The target is proline–tRNA ligase, possibly a single domain of it: MAIEEVREYFNKWDMADKILEFDVSSATVELAAQAVGCEPKRIAKTLSFMVDGKAILIVVAGDAKIDNSKYKSQFSTKAKMLTPDEVIDLVGHAVGGVCPFGIKDGVNVYLDESLKRFKTVFPACGSSNSAIELTIDELEKYSNYSSWIDVCKGWE

The starting binder is a nanobody: EVQLVESGGGLVQAGGSLRLSCAASGFTENVRAMGWYRQAPGKQRVVVASIFSDGSTDYPDSVKGRFTISRDNAKNTVYLQMNSLKPEDTAVYYCAKHTRVRTRLTPHWGQGTQVTVSS

Co-folded model of the target and the binder:
Amino acid sequence: MAIEEVREYFNKWDMADKILEFDVSSATVELAAQAVGCEPKRIAKTLSFMVDGKAILIVVAGDAKIDNSKYKSQFSTKAKMLTPDEVIDLVGHAVGGVCPFGIKDGVNVYLDESLKRFKTVFPACGSSNSAIELTIDELEKYSNYSSWIDVCKGWE
Amino acid sequence: EVQLVESGGGLVQAGGSLRLSCAASGFTENVRAMGWYRQAPGKQRVVVASIFSDGSTDYPDSVKGRFTISRDNAKNTVYLQMNSLKPEDTAVYYCAKHTRVRTRLTPHWGQGTQVTVSS
């Protein structure tokens, strides 16, 4: 279901045929990296948080982890991840397939600086066995992002 | 059916070099990526080199500058040149080929070849 919504989303730009589907799970960074054939750091994982009663998404590199101090400086609150039910209800995707594509209205998307190291990255496409290869410029365009932020550690 | 046969593994002293080869055969030629992975005893299989259809390459920091992946399209063969080998490079090395049919991407694995680096 969610991958069909992401296909419909990408059909606006004739990009739905660029979505990769796998015979194996890609629900974790390590599994996605093996499914795609790339380093884990090139997997673009999408994290979901509650900020001031609204859901946000932060897209980060696979080797990057949220730095609590940087996050608090950016959002003026400590990180509070969405529960699995909140992800479905507020974002429209299930855990293991969360991506910034085909999401519900009112969700702000941020891109983390850890992604800028790469020419292309592999975000998920709404299921636990799908991804798409995007350039950074394409990620900016298709994620409808609010801003670039620097809230991660472990990637430098 | 895609078949992958690795060769070139063996015992080598630290600081030495090895060249691994992976001969690929099969019906499908829609190759999205080829790569080398390694698995040490009790560890997860991890990527050490990838080469994509556009010729771009990718390496983890642990081997960057020491390992080089290359391919010979005429022979349908991918290589891994491993220089400045260290004991921590000891592992079974696997060749992988990712083929694409329409939107479906499927990984295929070789049998593996042992590389042992003595101190």

The site spans the target's D17–D23 stretch and its Q34–R42 region, along with E133. The binder's CDR3 runs beside the first, while CDR2, the base of CDR3 and the framework meet the second. Residues are numbered sequentially along each chain, not by an antibody scheme. All structures and binding effects here are computed, and only experiments could confirm them.

The first mutant is R104→N, at a CDR3 arginine that forms a salt bridge with target D23. Predicted binding is weaker. The complex cannot be modelled reliably, but losing the charge pair is a plausible cause.

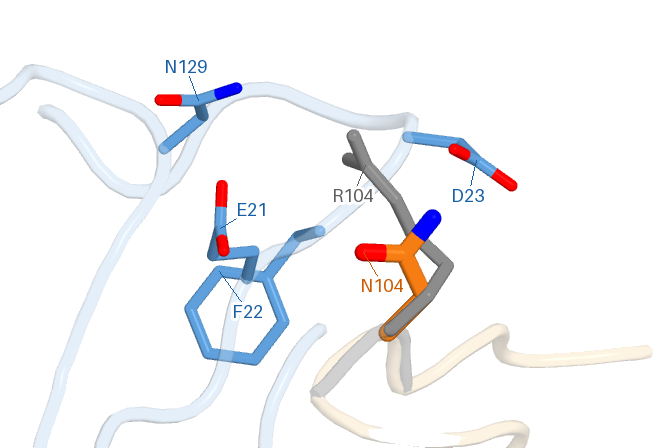
R104→N near target E21, F22 and D23, with the old side chain gray, the new one orange and target residues blue. Throughout, dashed lines are the polar contacts of just the one model drawn; the discussion ignores those that don't recur across predictions.

R100→F replaces a CDR3 arginine that hydrogen-bonds to the backbone of target D17 and lies against L20. Computed binding goes down. The ring's placement is uncertain, though phenylalanine has no side-chain donor to supply that bond.

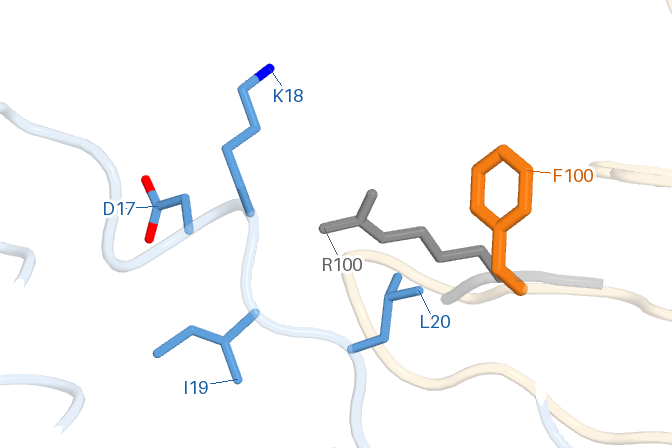
R100→F beside target D17, K18, I19 and L20.

In CDR2, S50→G removes a hydroxyl bonded to the backbone of target G37. This mutant is a poorer predicted binder, with no dependable structure. The missing bond or glycine's flexibility could be responsible.

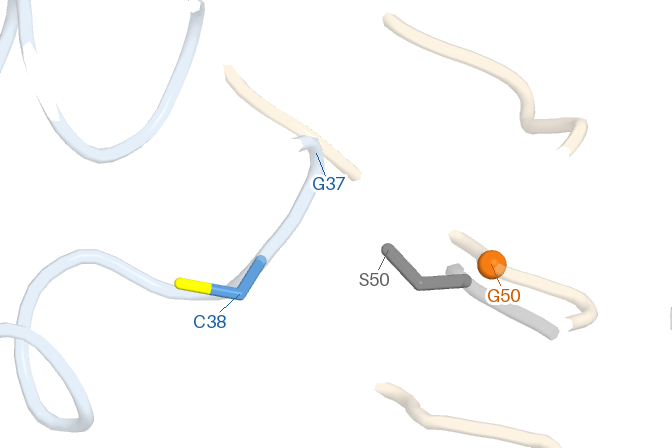
S50→G beside target G37 and C38.

R100→G strips away the side chain that reaches target D17 and L20. Predicted binding is weaker. No clear binding geometry emerges, but glycine presumably cannot replace either contact.

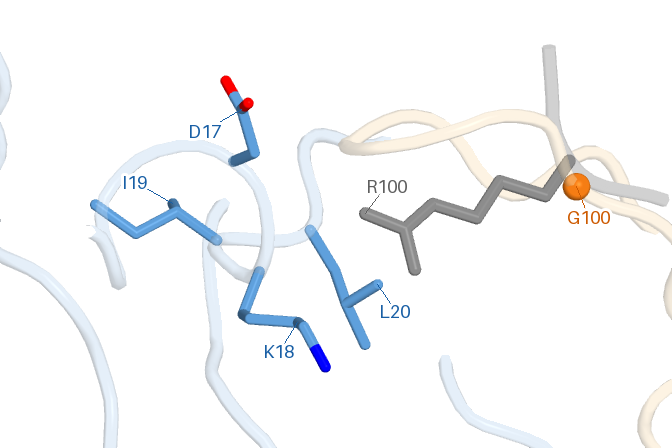
R100→G with target residues D17 through L20.

F52→W enlarges the CDR2 ring resting on target G37 and C38. Computed binding goes up, and this becomes the best design so far. The tryptophan itself only grazes G37. Elsewhere, binder R32 gains a hydrogen bond to the target's V36 backbone, and binder R45 and W109 add contacts with target Q34. Binder S50 loses its bond, while binder D58 no longer crowds the like-charged target E39. The benefit may come from this resettling more than from the ring's own contacts.

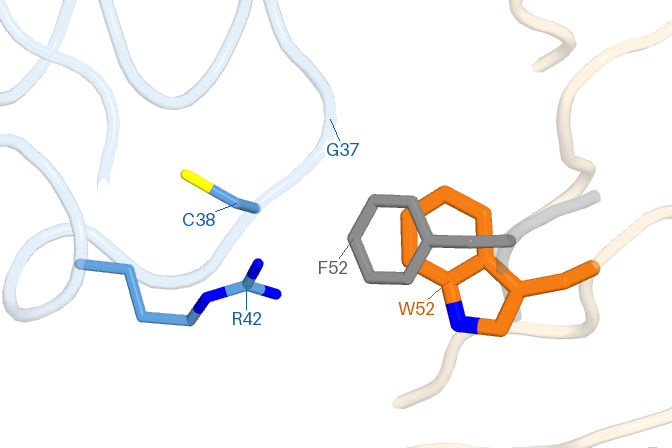
F52→W near target G37, C38 and R42.

With W52 carried forward, R102→I changes a CDR3 residue that has no lasting target contact. Predicted binding is far weaker, and the complex is poorly defined. Direct contacts do not explain the drop.

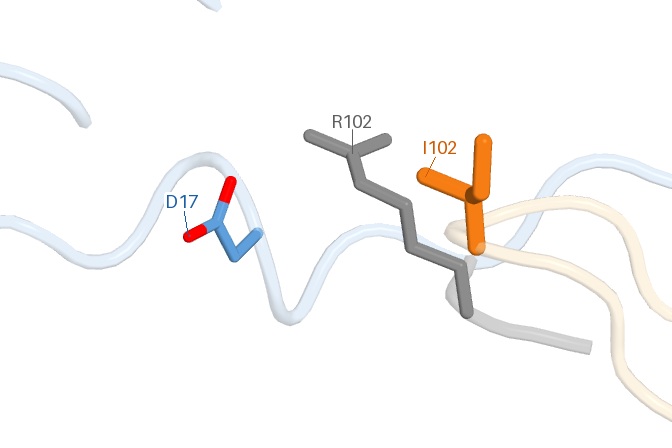
R102→I near target D17.

The next mutant combines T57→I in CDR2 with H98→K and R102→G in CDR3. Of the old residues, only H98 steadily engages the target, bonding to the backbone of Q34 and G37. Computed binding goes down sharply. There is no reliable structure, and the swaps' effects cannot be separated.

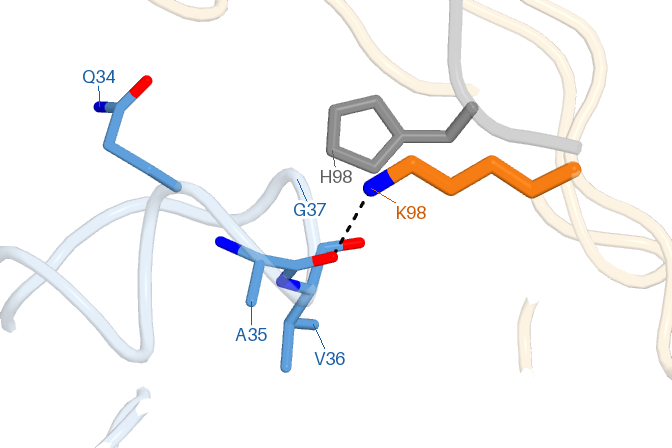
H98→K beside target Q34, A35, V36 and G37.

P107→T replaces a CDR3 proline lying against target V24. The result is a poorer predicted binder. Threonine only brushes target Q34 and A35, while binder R45 and H98 lose hydrogen bonds to Q34 and binder R104 loses its salt bridge. New packing against target L20 and D23 apparently fails to compensate.

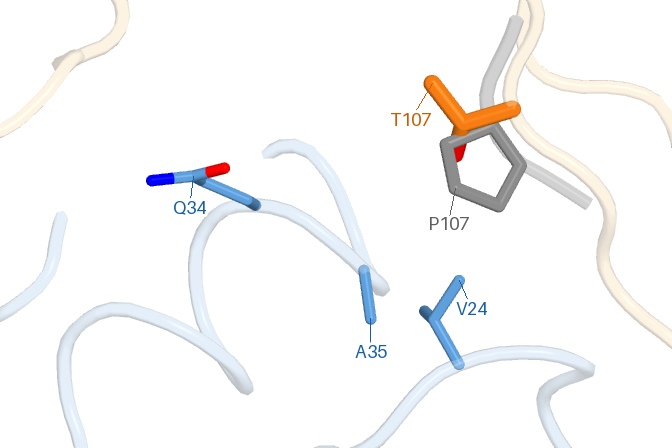
P107→T among target V24, Q34 and A35.

R100→G is now tried alongside W52, in a design where the arginine leans on target L20. Predicted binding is much weaker. The geometry is uncertain, but lost packing and a looser CDR3 are both plausible reasons.

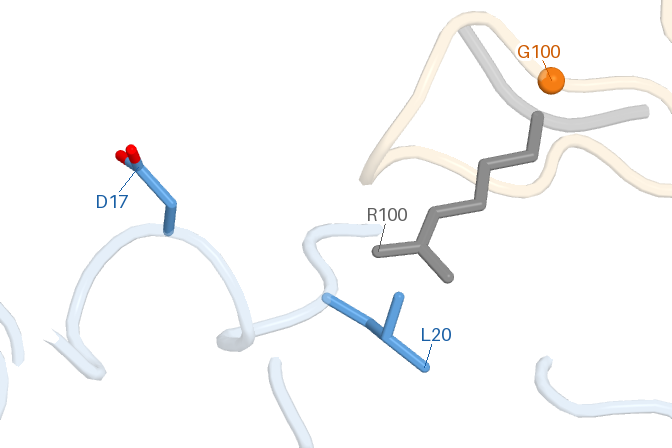
R100→G laid onto the earlier design's pose, near target D17 and L20.

H98→Q alters the histidine bonded to the backbone of target Q34 and G37. Computed binding is about level, and the swap is not kept. Glutamine bonds to the backbone of target A35 and V36 instead, suggesting that either polar side chain can serve this helix end.

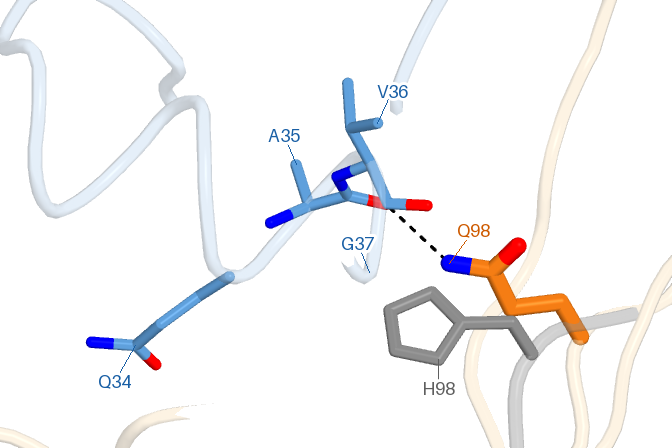
H98→Q with target residues Q34 through G37.

L105→V shortens a CDR3 residue that contacts target F22 and V36 and pairs its backbone with that of E21. Predicted binding is far stronger, making this the best design so far. Valine keeps the backbone bond and sits against target L20 and F22. Its β-branched shape favors an extended chain, which may support the pairing here.

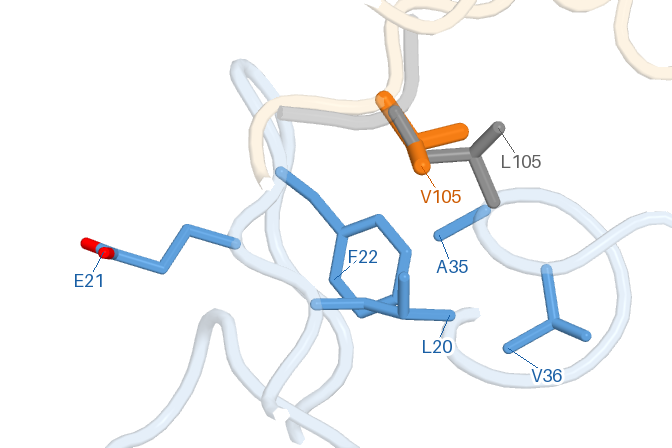
L105→V near target L20, E21, F22 and V36.

On the design carrying W52 and V105, P107→T again removes the proline that meets target V24. Computed binding goes down. Threonine makes only glancing contact with target D23, Q34 and A35. Binder H98 and T106 lose hydrogen bonds to Q34 and D23, respectively, which may outweigh contacts gained in CDR2 and the framework.

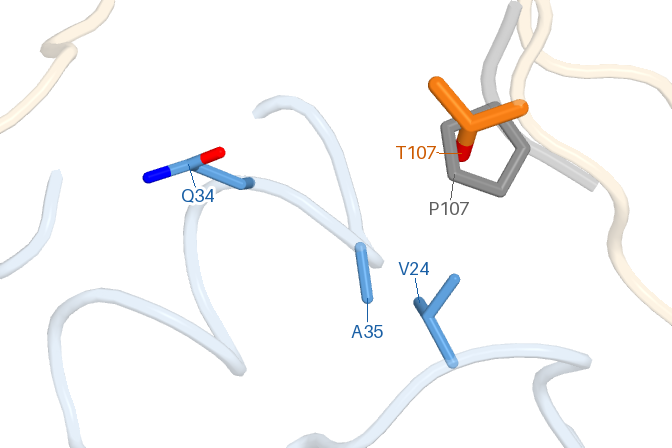
P107→T beside target V24, Q34 and A35.

R32→K in CDR1 comes together with S50→D and R100→K. Beforehand, R32 bonds to the target's V36 backbone, S50 skims target G37, and R100 rests on target L20. This is a far poorer predicted binder, without a trustworthy model of the complex. An aspartate near an acidic surface could be unfavorable, as could the loss of arginine's broad hydrogen-bonding tip, but neither is tested alone.

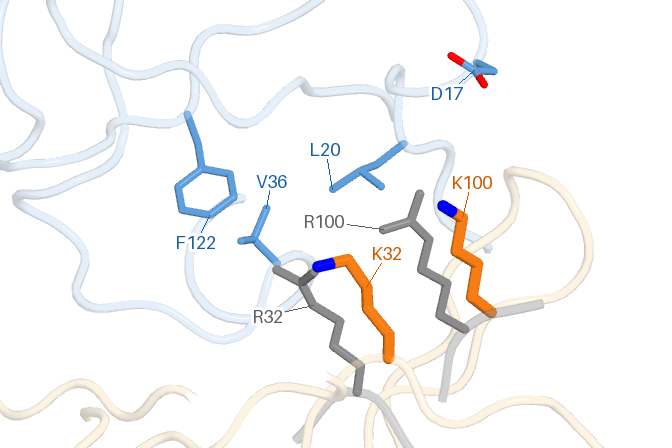
R100→K and R32→K with target D17, L20, V36 and F122.

Another mutant joins R32→W, V105→L and P107→T. The outgoing arginine bonds to target V36, the valine contacts target L20, E21 and F22, and the proline meets target V24. Predicted binding is stronger, and all three swaps enter the best design so far. W32 retains a bond to the V36 backbone while settling against target L20 and F122. L105 keeps the E21 pairing and F22 contact, and T107 touches the target only lightly. The tryptophan is a tempting explanation, since leucine and threonine each fare worse in the earlier single comparisons, but this mutant does not isolate it.

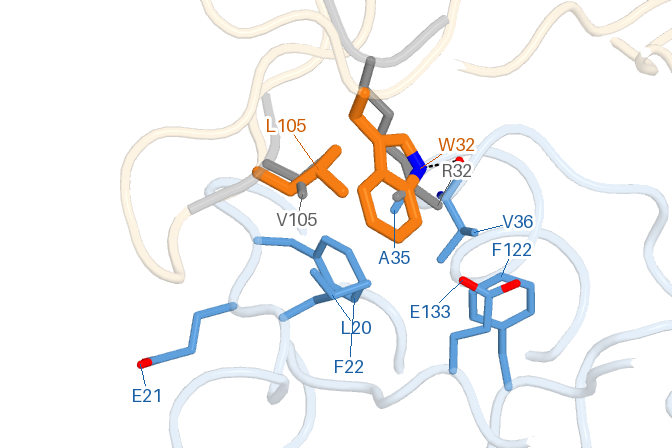
V105→L and R32→W among target L20, E21, F22, V36 and F122.

W32→Y exchanges the indole that contacts target L20, V36 and F122 for a phenol. Computed binding goes down. Tyrosine still meets L20 and bonds to target E133, but lacks the F122 contact and the V36 backbone bond. The larger ring system probably spans this patch better.

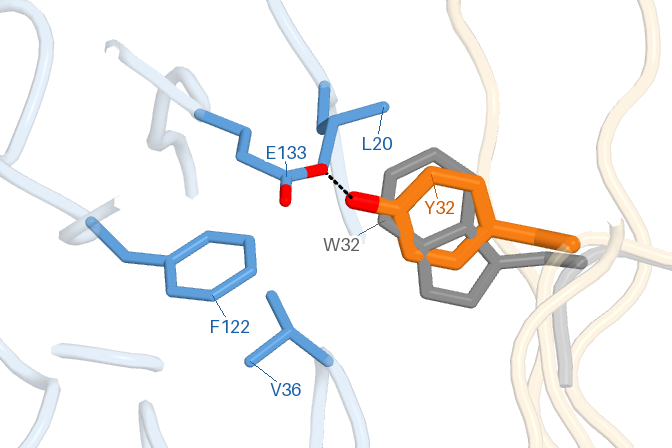
W32→Y near target L20, V36, F122 and E133.

W52→S, R104→K and T106→R are made together. W52 covers target G37 and C38, R104 grazes target E21, and T106 lies against target D23. The mutant is a poorer predicted binder. Serine has no steady contact, lysine rests on E21, and arginine scarcely reaches D23. Losing the aromatic cover may matter, although any of the swaps could contribute.

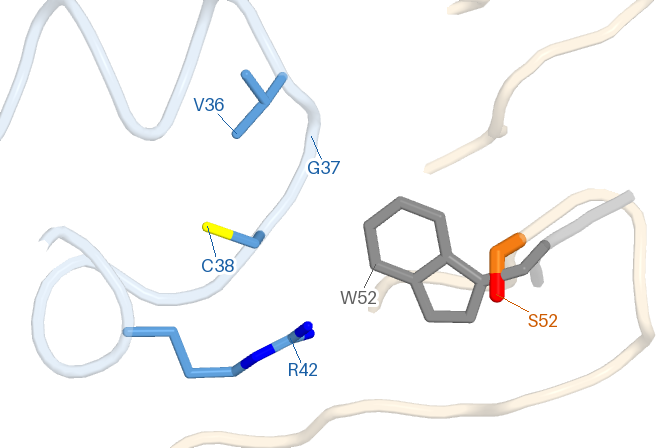
W52→S near target V36, G37, C38 and R42.

T106→S removes a methyl group from the CDR3 residue against target D23. Predicted binding is essentially unchanged, so threonine stays. Serine hydrogen-bonds to D23, perhaps an even trade for the packing.

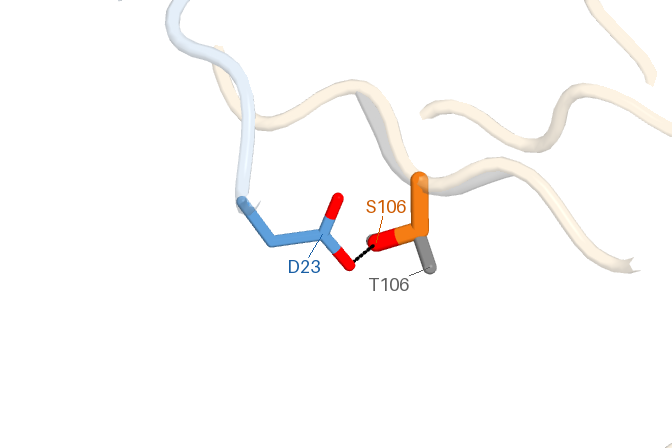
T106→S beside target D23.

W52→F puts the starting ring back where tryptophan covers target G37 and C38. Computed binding holds about steady, and W52 is retained. Phenylalanine covers the same residues, although binder D58 again approaches target E39. Tryptophan's earlier advantage thus seems to depend on the surrounding sequence.

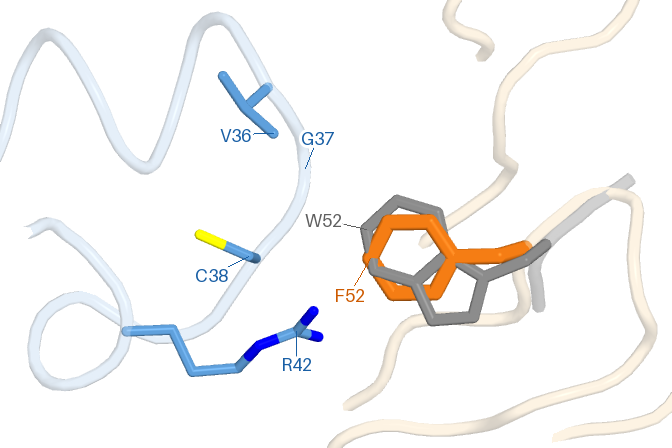
W52→F with target V36, G37, C38 and R42.

The best design overall carries R32→W, F52→W and P107→T, with leucine back at position 105. It is a far better predicted binder than the start, and its interface is modelled with confidence.

Its sequence is: EVQLVESGGGLVQAGGSLRLSCAASGFTENVWAMGWYRQAPGKQRVVVASIWSDGSTDYPDSVKGRFTISRDNAKNTVYLQMNSLKPEDTAVYYCAKHTRVRTRLTTHWGQGTQVTVSS

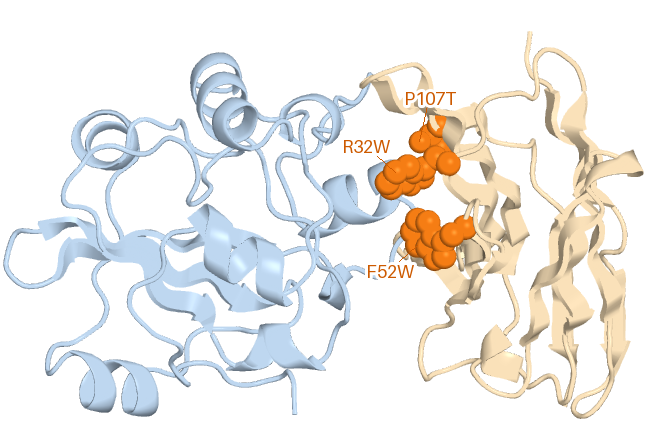
The final complex, with the target pale blue, the binder pale orange and the side chains that differ from the start as orange spheres.

Against this target, the predictions favor a binder that bonds to exposed backbone and covers the nonpolar surface beside it. Binder T103 and L105 pair with the backbone of target E21. Position 105 suits an aliphatic side chain against target F22, with valine well ahead in the only direct comparison but untested alongside W32. At binder position 32, tryptophan bridges target L20, V36 and F122 and is preferred to tyrosine. Position 52 suits an aromatic ring over target G37 and C38, either tryptophan or phenylalanine in the final setting.

Around these, the predictions favor polar binder residues: serine at 50, histidine or glutamine at 98, and threonine or serine at 106. They also favor keeping the arginines at 100, 102 and 104 near the target's acidic D17–D23 stretch, even though R102 makes no steady contact. The swaps to avoid are uncharged replacements for those arginines, glycine at 50, and P107→T on its own.